# Fitting an antibody to an acidic surface of Maturin

How can a binder grip a surface where acidic side chains, which favor water, lie among hydrophobic patches and exposed backbone? It must cover the nonpolar parts while offering partners to the polar groups it buries. That is the problem at this site on zebrafish Maturin, approached here with an antibody Fv. All structures and binding effects described here are computed predictions rather than measurements.

Target: MEFKELVDAAEKWCTGNPFDLIFAEDVDERRLDFYAEPGISFYVLCPDNLTGGTDNFHVWSESEDCLPFLQLAQDYISSCGKKTLLEVLDKVFRSFRPLLGLPDIDDDTFDQYHADVEEEPEPDHQQMGVSQQ

Starting antibody: VH: EVQLVQSGAEVKKPGESLKISCKGSGYSFTRVFIGWVRQMPGKGLEWMGIIFMANSQTRYSPSFQGQVTISADKSITTAYLQWSSLKASDTAMYYCARVQYPGNDFIADLWGQGTLVTVSS VL: DIVMTQTPLSSPVTLGQPASISCRSSQSLQYVLGTNFLSWLQQRPGQPPRLLIYEASKRYSGVPDRFSGSGAGTDFTLKISRVEAEDVGVYYCMQSFKFLKTFGGGTKVEIK

Predicted starting complex, target first:
């Protein structure tokens, strides 16, 4: 999976998201940085190999106050199965929804939201897109 | 030395264009925002807008939206503030500030020396 | 849009005496985890602003301990325990809750 495809997926996700986000990529580190109000900052390290589930995303923050809000995404990354960037982002922002003044949603409702959020399909059998919810 | 160095004072006429600069040095620029602040003569501070140096994403305060352009050239660690057509009411001191997101606060911890812009007919 | 209201407008003070400056925000600046996104800046005559206090009460590096900040939510205070001649200038509170900052109107500290 090309890093550019992950960047394009993140951009599409940001435009479909109700949050005002500042998002930037670092091509050399394969890193995506996210900032939102109030006081929300985190980053995602994107593995070189996204097929087969042998490499996983890494999500972290240099803000210690943000770290507890990354737990749902970290649990997803540690679980079995194929991982997608969109699901990582959805898990992070589900945890931040109360701080953003948005209603809480349950796991089933949350999983349905990004079923319609698709990355541009890659014909090479590498899929970053949302296939759930 | 960690610093922001702004371009020199400007004397302009109404209708002229202007681009002033803010160059950073002595720190990492990968995750840094630059803000621009106006101070009209004898007045307080007004936040004009902010730019993320890594990708030039910008946000403008409502009263400055469409009035100025904030831009950056990350290859030389420089942010810019630009007018296409100056007005006499643009006469002010302009500061740039480094804004960092370390820890829990989004702080403006480093300030440029200021650029005085005088617009008079 | 977060409005910052700062009082007094002017604070003439005798050398060595304390000064106190108040700042009130139109909405809470307190983060869910307890952090208050409020900074205090000093602007000496003819100089750029300088960060004094962040997170309502934390002194920035190199700031003398005669400067202290307090408050939470919507009400904040900057205190100078013993005003020195170099403390003359205008002091601003600033919210950092948003990407787009807003300032109080400023308080001029003078030696009388």

Numbering is sequential along each chain, and residues without a chain label belong to the target. At the start, the heavy-chain binding loops (CDR-H1 to H3) cover the strands carrying Ile22 and Tyr35 and reach Asp65. The light-chain loops meet Glu37, Pro38 and Gly39, along with helical residues such as Leu99. Each variant is made from, and compared with, the best design so far, called the reference.

## 1. Heavy-chain Q57Y and N104S

What happens with tyrosine in CDR-H2 and serine in CDR-H3? Computed binding goes down. The tyrosine hydrogen-bonds to Asp20 but loses glutamine's bond to the Phe23 backbone, while the serine keeps asparagine's bond to Asp65 and drops the one to Ser63. Either loss could contribute.

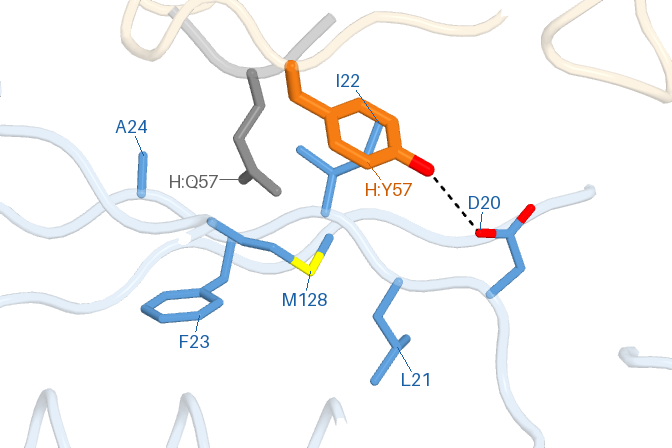
Heavy-chain Q57Y, with the old side chain gray, the new one orange, and target residues including Asp20, Ile22 and Phe23 blue. These views use one predicted model apiece and draw its polar contacts as dashes; the discussion ignores those that don't recur across predictions.

## 2. Heavy-chain Q57K and light-chain F37Y

What about lysine at the same CDR-H2 position, with an added hydroxyl in CDR-L1? The modelled interface probably deteriorates. The lysine gives up glutamine's contacts with Ile22 and Phe23 for a salt bridge to Glu11. The tyrosine bonds to Asp65 instead of covering Pro38 and Gly39, so the new polar contacts may not repay what is lost.

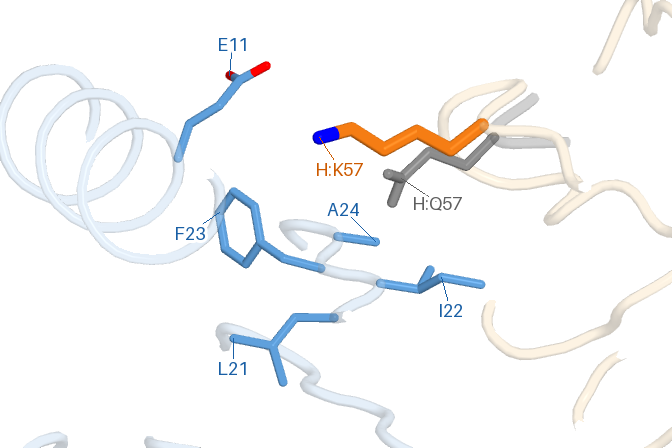
Heavy-chain Q57K with target Glu11, Ile22 and Phe23.

## 3. Heavy-chain F33M and light-chain F97Y

What follows from replacing phenylalanines in CDR-H1 and CDR-L3? Predicted affinity stays about the same. Methionine loses the old ring's contacts with Ile22 and Tyr35, while tyrosine still rests on Pro38. The contacts do not explain why the lost packing is tolerated.

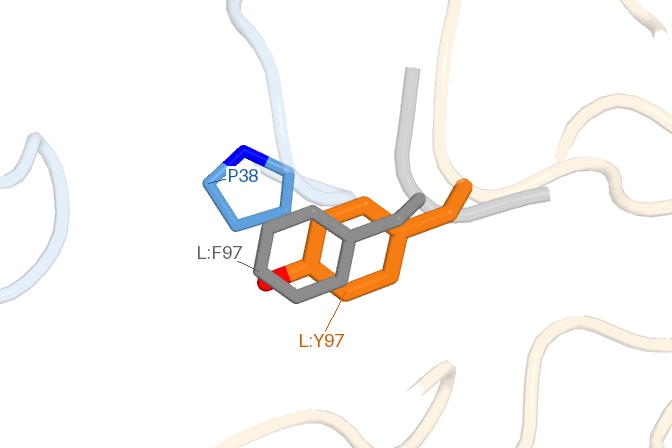
Light-chain F97Y with target Pro38.

## 4. Light-chain Y31W

How does a larger ring fare in CDR-L1? The modelled interface improves, and this variant becomes the reference. Tryptophan keeps tyrosine's packing against Pro38, Gly39 and Leu99 and extends to Asp65. It exchanges hydrogen bonds to the Pro38 and Gly39 backbone for one to the Leu99 backbone. Its broader face plausibly spans the target's loop and helices better.

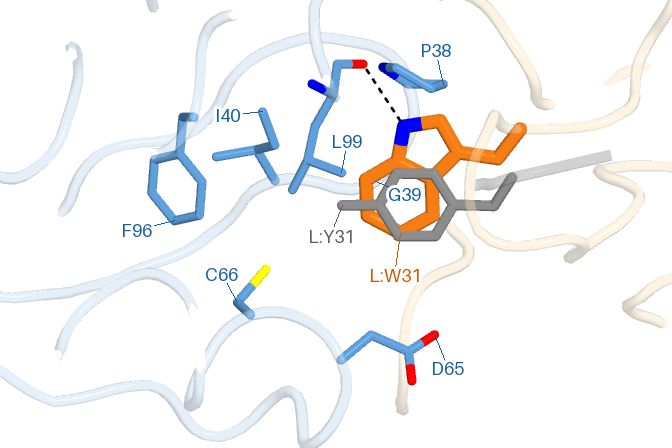
Light-chain Y31W with target Pro38, Gly39, Asp65 and Leu99.

## 5. Heavy-chain Y101K and light-chain K101R

What do lysine in CDR-H3 and arginine in CDR-L3 do together? They are expected to enhance affinity, and both are carried forward. Where the reference's tyrosine only lies against Gly39 and Ser41, lysine also reaches Tyr35 and hydrogen-bonds to Ser41 and the Gly39 backbone. A flexible, positive donor may suit this acidic target. The light-chain position makes no lasting target contact before or after, but an indirect contribution cannot be excluded.

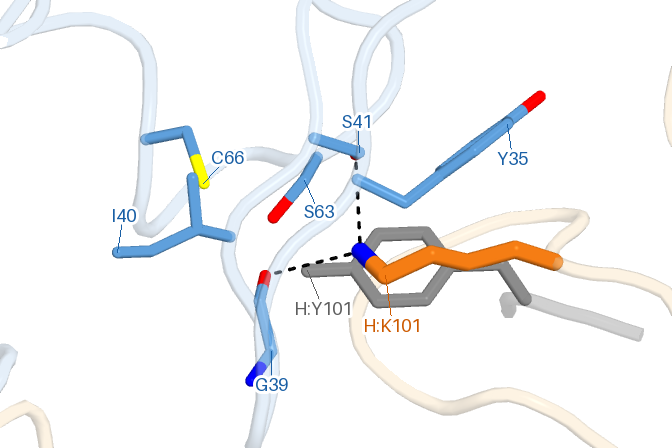
Heavy-chain Y101K with target Tyr35, Gly39 and Ser41.

## 6. Heavy-chain R31W

What if CDR-H1 trades a charge for an aromatic ring? Computed binding goes down sharply. Tryptophan lies against Ile22, Tyr35 and Ser41 and hydrogen-bonds to Asp33, but arginine's salt bridges to Asp26 and Asp33 disappear. Heavy-chain Lys101 also loses contacts. Pairing with these acids appears to outweigh any repulsion from the target's own Arg31 nearby.

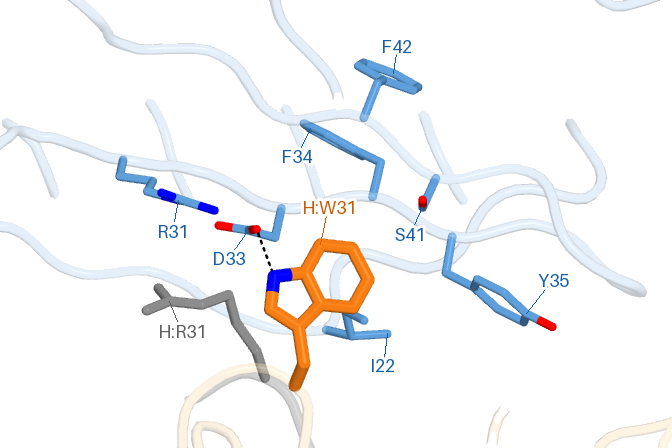
Heavy-chain R31W with target Arg31, Asp33 and Tyr35.

## 7. Heavy-chain R59M and N104R

What comes of removing an arginine from CDR-H2 and adding one to CDR-H3? This variant is expected to be a much weaker binder. In the reference, heavy-chain Arg59 pairs with Asp20, and heavy-chain Asn104 bonds to Ser63 and the backbone of Glu64 and Asp65. The variant cannot be placed reliably on the target, so its contacts are unknown. Methionine cannot form the salt bridge, and arginine may be too long to replace asparagine.

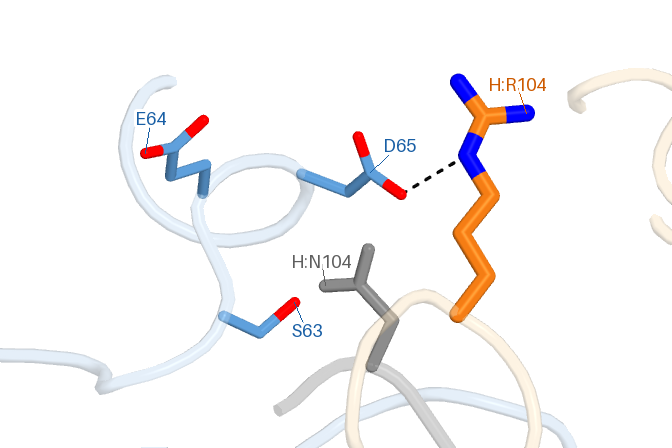
Heavy-chain N104R with target Ser63, Glu64 and Asp65.

## 8. Light-chain F97Y

What does this CDR-L3 mutation do alone? Computed binding is essentially unchanged. Both rings sit against Pro38, and the added hydroxyl finds no partner on the target.

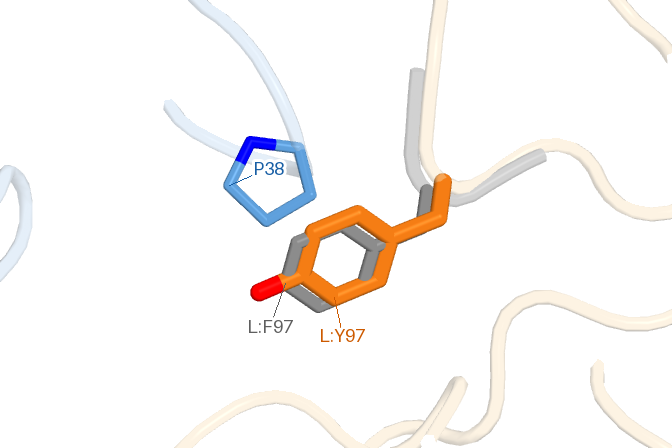
Light-chain F97Y beside target Pro38.

## 9. Light-chain V32P

How does proline affect CDR-L1? Expected affinity holds level, and the reference stays. Proline settles against Leu99, which valine only grazes. Elsewhere, CDR-H2 gains hydrogen bonds to the target backbone while heavy-chain Lys101 loses its bonds to Gly39 and Ser41, changes that may cancel.

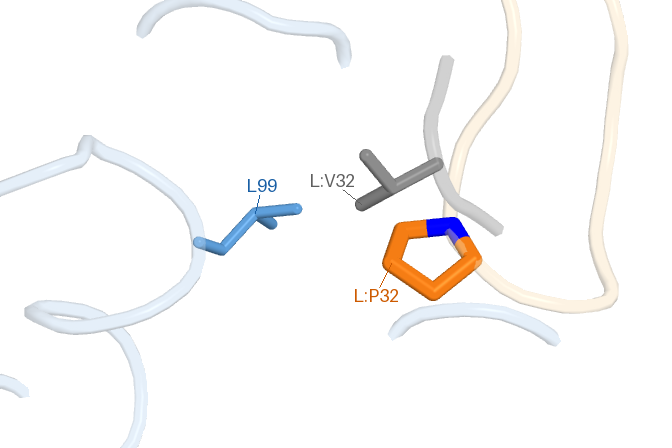
Light-chain V32P with target Leu99.

## 10. Heavy-chain K101S and P102Y

What happens when two CDR-H3 neighbors change at once? The modelled interface is about as good as before. Serine gives up lysine's hydrogen bonds and merely brushes Ser41 and Glu62. Tyrosine, replacing a proline that skims Glu62, finds no stable contact. New contacts from heavy-chain Phe33 to Tyr35, and from heavy-chain Gln57 to Met128 and Gly129, may compensate.

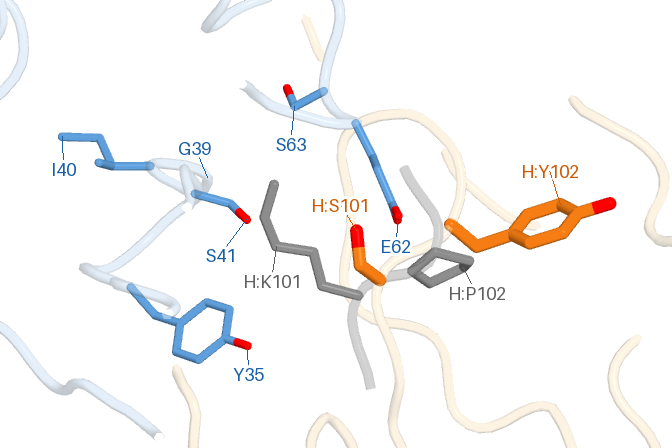
Heavy-chain K101S and P102Y with target Tyr35, Ser41 and Glu62.

## 11. Light-chain F37Y

How does this CDR-L1 hydroxyl fare without a second mutation? Predicted binding hardly moves. Tyrosine covers Pro38 and Gly39 as phenylalanine does. Heavy-chain Gln57 gains contacts while heavy-chain Lys101 loses some, with no evident net benefit.

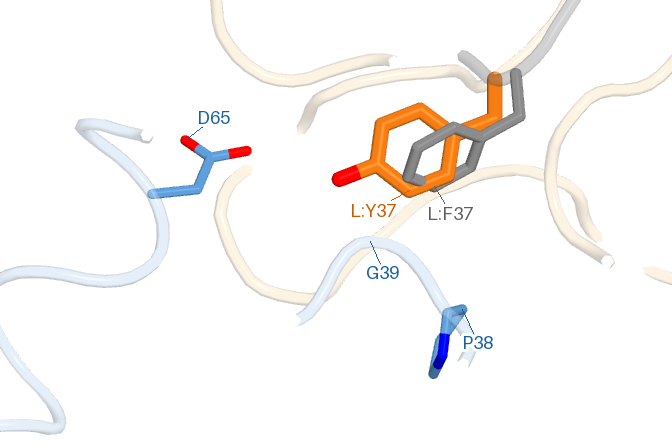
Light-chain F37Y with target Pro38, Gly39 and Asp65.

## 12. Heavy-chain A54Y and light-chain F37S

What if CDR-H2 gains a ring while CDR-L1 gives one up? The modelled interface deteriorates greatly. Tyrosine keeps alanine's contact with Ala24 and adds packing and a backbone hydrogen bond at Glu25, but serine no longer reaches Pro38 or Gly39. Losing that cover is a plausible cause, although neither mutation is tested alone.

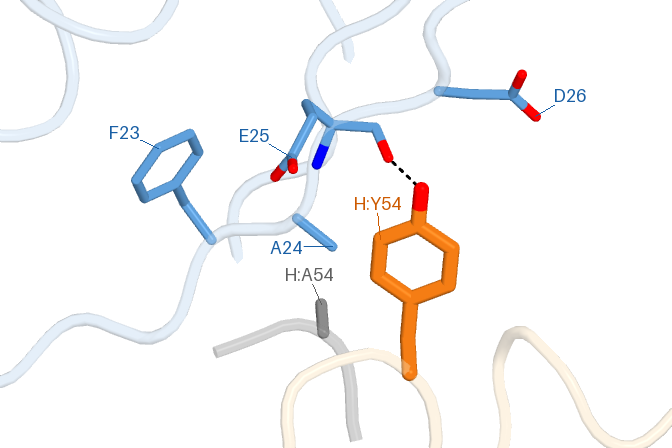
Heavy-chain A54Y with target Ala24 and Glu25.

## 13. Heavy-chain F52V

How does a smaller hydrophobic residue fare in CDR-H2? Computed binding goes up markedly, making this the new reference. Phenylalanine leans on Ile22, whereas valine meets Ala24. Heavy-chain Phe33 regains Tyr35, and heavy-chain Asn55 now touches and hydrogen-bonds to Glu25. Removing bulk seems to let neighboring residues sit better against the target's strands.

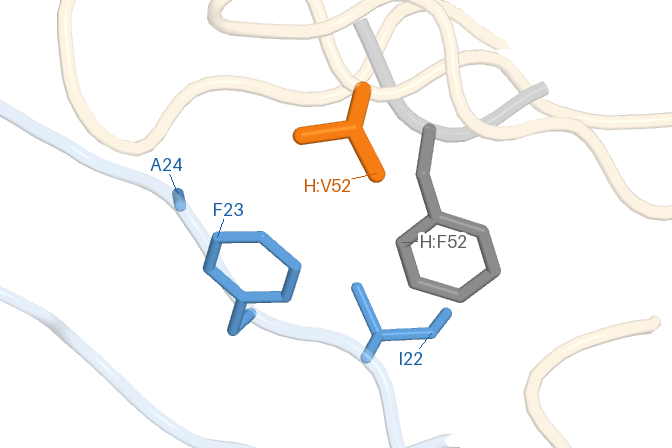
Heavy-chain F52V with target Ile22, Phe23 and Ala24.

## 14. Light-chain F97V

What does the same substitution do in CDR-L3? It leaves predicted affinity much as it is. Valine still touches Pro38, as phenylalanine and tyrosine do, suggesting that this contact does not require a ring.

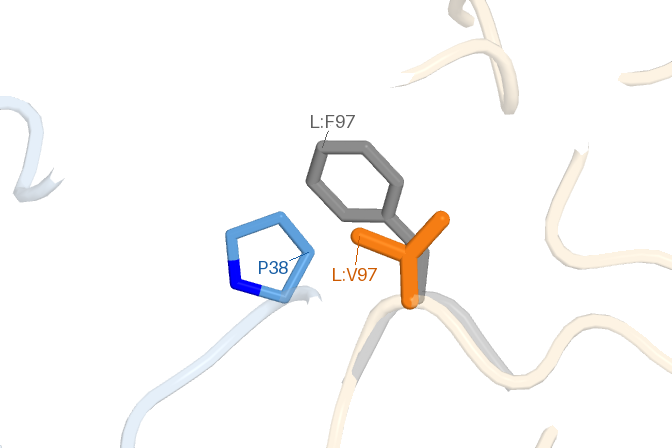
Light-chain F97V with target Pro38.

## 15. Light-chain F99Q

What if another CDR-L3 ring becomes a polar amide? The mutation is expected to reduce affinity. Glutamine retains contact with Ile22 and Glu37, and its backbone still bonds to Glu37, but packing against Asp20, Tyr35 and Ala36 is lost. The broad phenyl ring probably fills this largely nonpolar patch better.

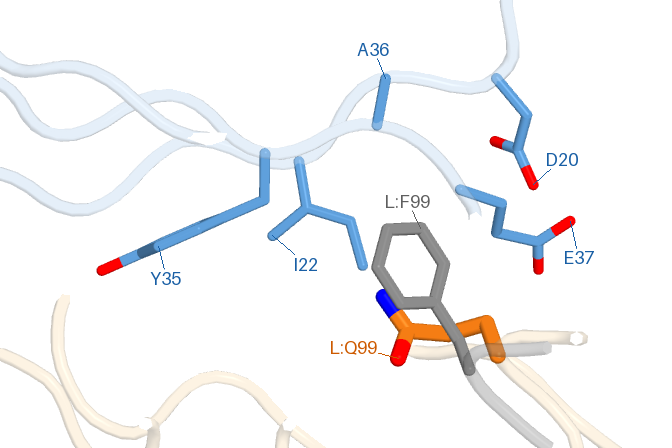
Light-chain F99Q with target Ile22, Tyr35, Ala36 and Glu37.

## 16. Heavy-chain Q57Y

How does this CDR-H2 tyrosine behave on its own? The variant is expected to be a weaker binder. The ring lies on Ile22, giving up glutamine's packing and backbone hydrogen bond at Phe23, and heavy-chain Asn55 loses Glu25. Every replacement tried here drops the Phe23 bond, which suggests that an amide suits this strand.

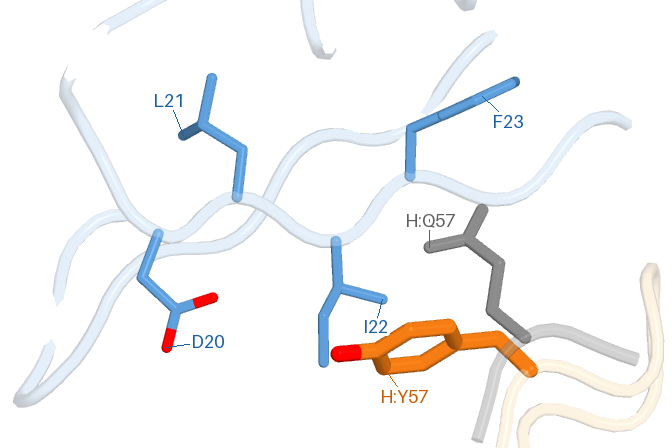
Heavy-chain Q57Y with target Ile22 and Phe23.

## 17. Heavy-chain K101F

What happens when a ring returns to this CDR-H3 position? Computed binding probably goes down. Phenylalanine touches Ser41 and Ser63, but lacks lysine's contact with Tyr35 and its hydrogen bonds to Gly39 and Ser41. Other variants lose those bonds at no net cost, so a poorly fitting ring may matter as much.

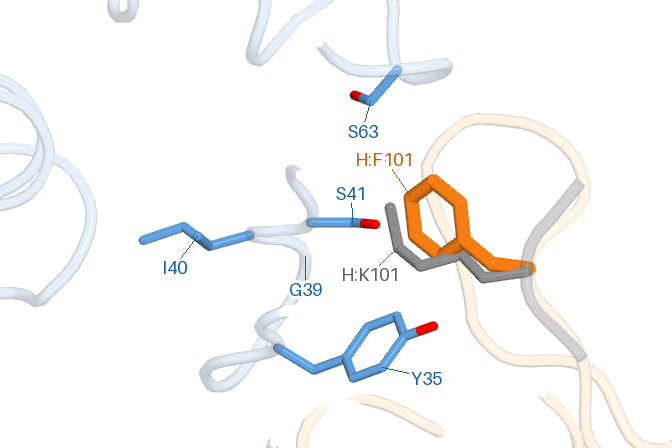
Heavy-chain K101F with target Gly39, Ser41 and Ser63.

## 18. Light-chain F37Y

How does this mutation fare now that heavy-chain Val52 is present? The modelled interface probably deteriorates. The ring still covers Pro38 and Gly39, but heavy-chain Lys101 loses Gly39 and heavy-chain Asn104 loses its bond to the Glu64 backbone. The hydroxyl may disturb CDR-H3, though the contacts do not clearly explain the difference from variant 11.

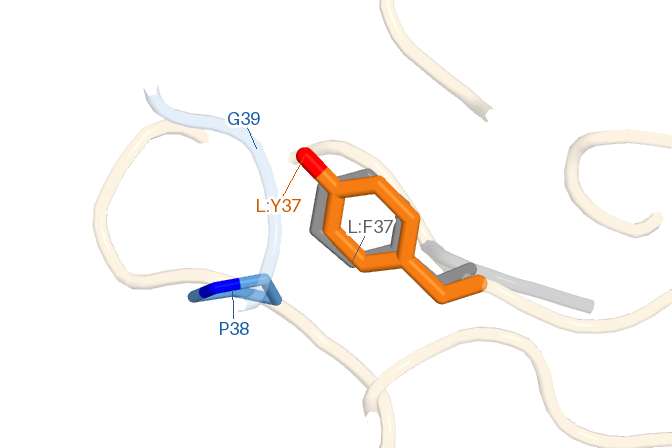
Light-chain F37Y with target Pro38 and Gly39.

## Which design comes out best?

Variant 13 does, and it is expected to be a much stronger binder than the starting antibody. It carries heavy-chain F52V and Y101K with light-chain Y31W and K101R, and its interface is predicted with confidence.

Final antibody: VH: EVQLVQSGAEVKKPGESLKISCKGSGYSFTRVFIGWVRQMPGKGLEWMGIIVMANSQTRYSPSFQGQVTISADKSITTAYLQWSSLKASDTAMYYCARVQKPGNDFIADLWGQGTLVTVSS VL: DIVMTQTPLSSPVTLGQPASISCRSSQSLQWVLGTNFLSWLQQRPGQPPRLLIYEASKRYSGVPDRFSGSGAGTDFTLKISRVEAEDVGVYYCMQSFKFLRTFGGGTKVEIK

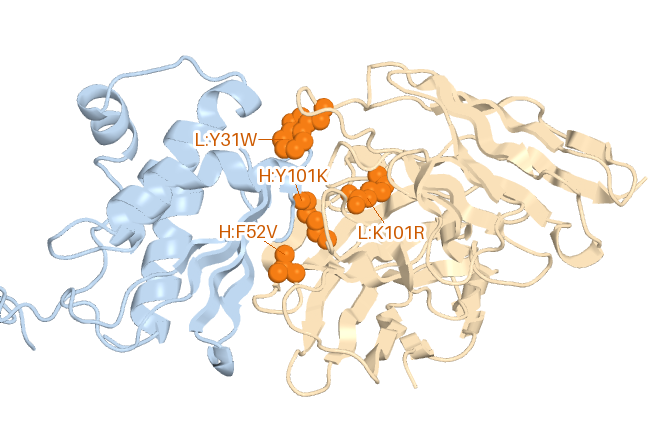
The final complex, with the target pale blue, the antibody pale orange and the side chains that differ from the start as orange spheres.

## What does this target want from a binder?

At the acidic residues, the predictions favor positive partners: heavy-chain Arg31 near Asp26, Glu29 and Asp33, heavy-chain Arg59 at Asp20, and light-chain Lys98 at Glu37. Only the first is tested alone, and the last is never varied.

On the nonpolar patches, they favor aromatic cover from the light chain, with tryptophan at position 31 spanning Pro38 and Leu99, phenylalanine at 37 over Pro38 and Gly39, and phenylalanine at 99 across Ile22 and Tyr35. Light-chain positions 32 and 97 tolerate the replacements tried.

On the heavy chain, they favor a compact valine at position 52 beside Ala24, and the best model uses amides at 55, 57 and 104 to bond with exposed target backbone. Lysine fits heavy-chain position 101, although serine does about as well when paired with a neighboring tyrosine.

The predictions argue against rings at heavy-chain positions 31, 52 and 57, and probably 101. They also disfavor glutamine at light-chain position 99 and, less certainly, serine or tyrosine at light-chain position 37. Added bulk appears to help where it extends existing packing without costing a salt bridge or displacing its neighbors.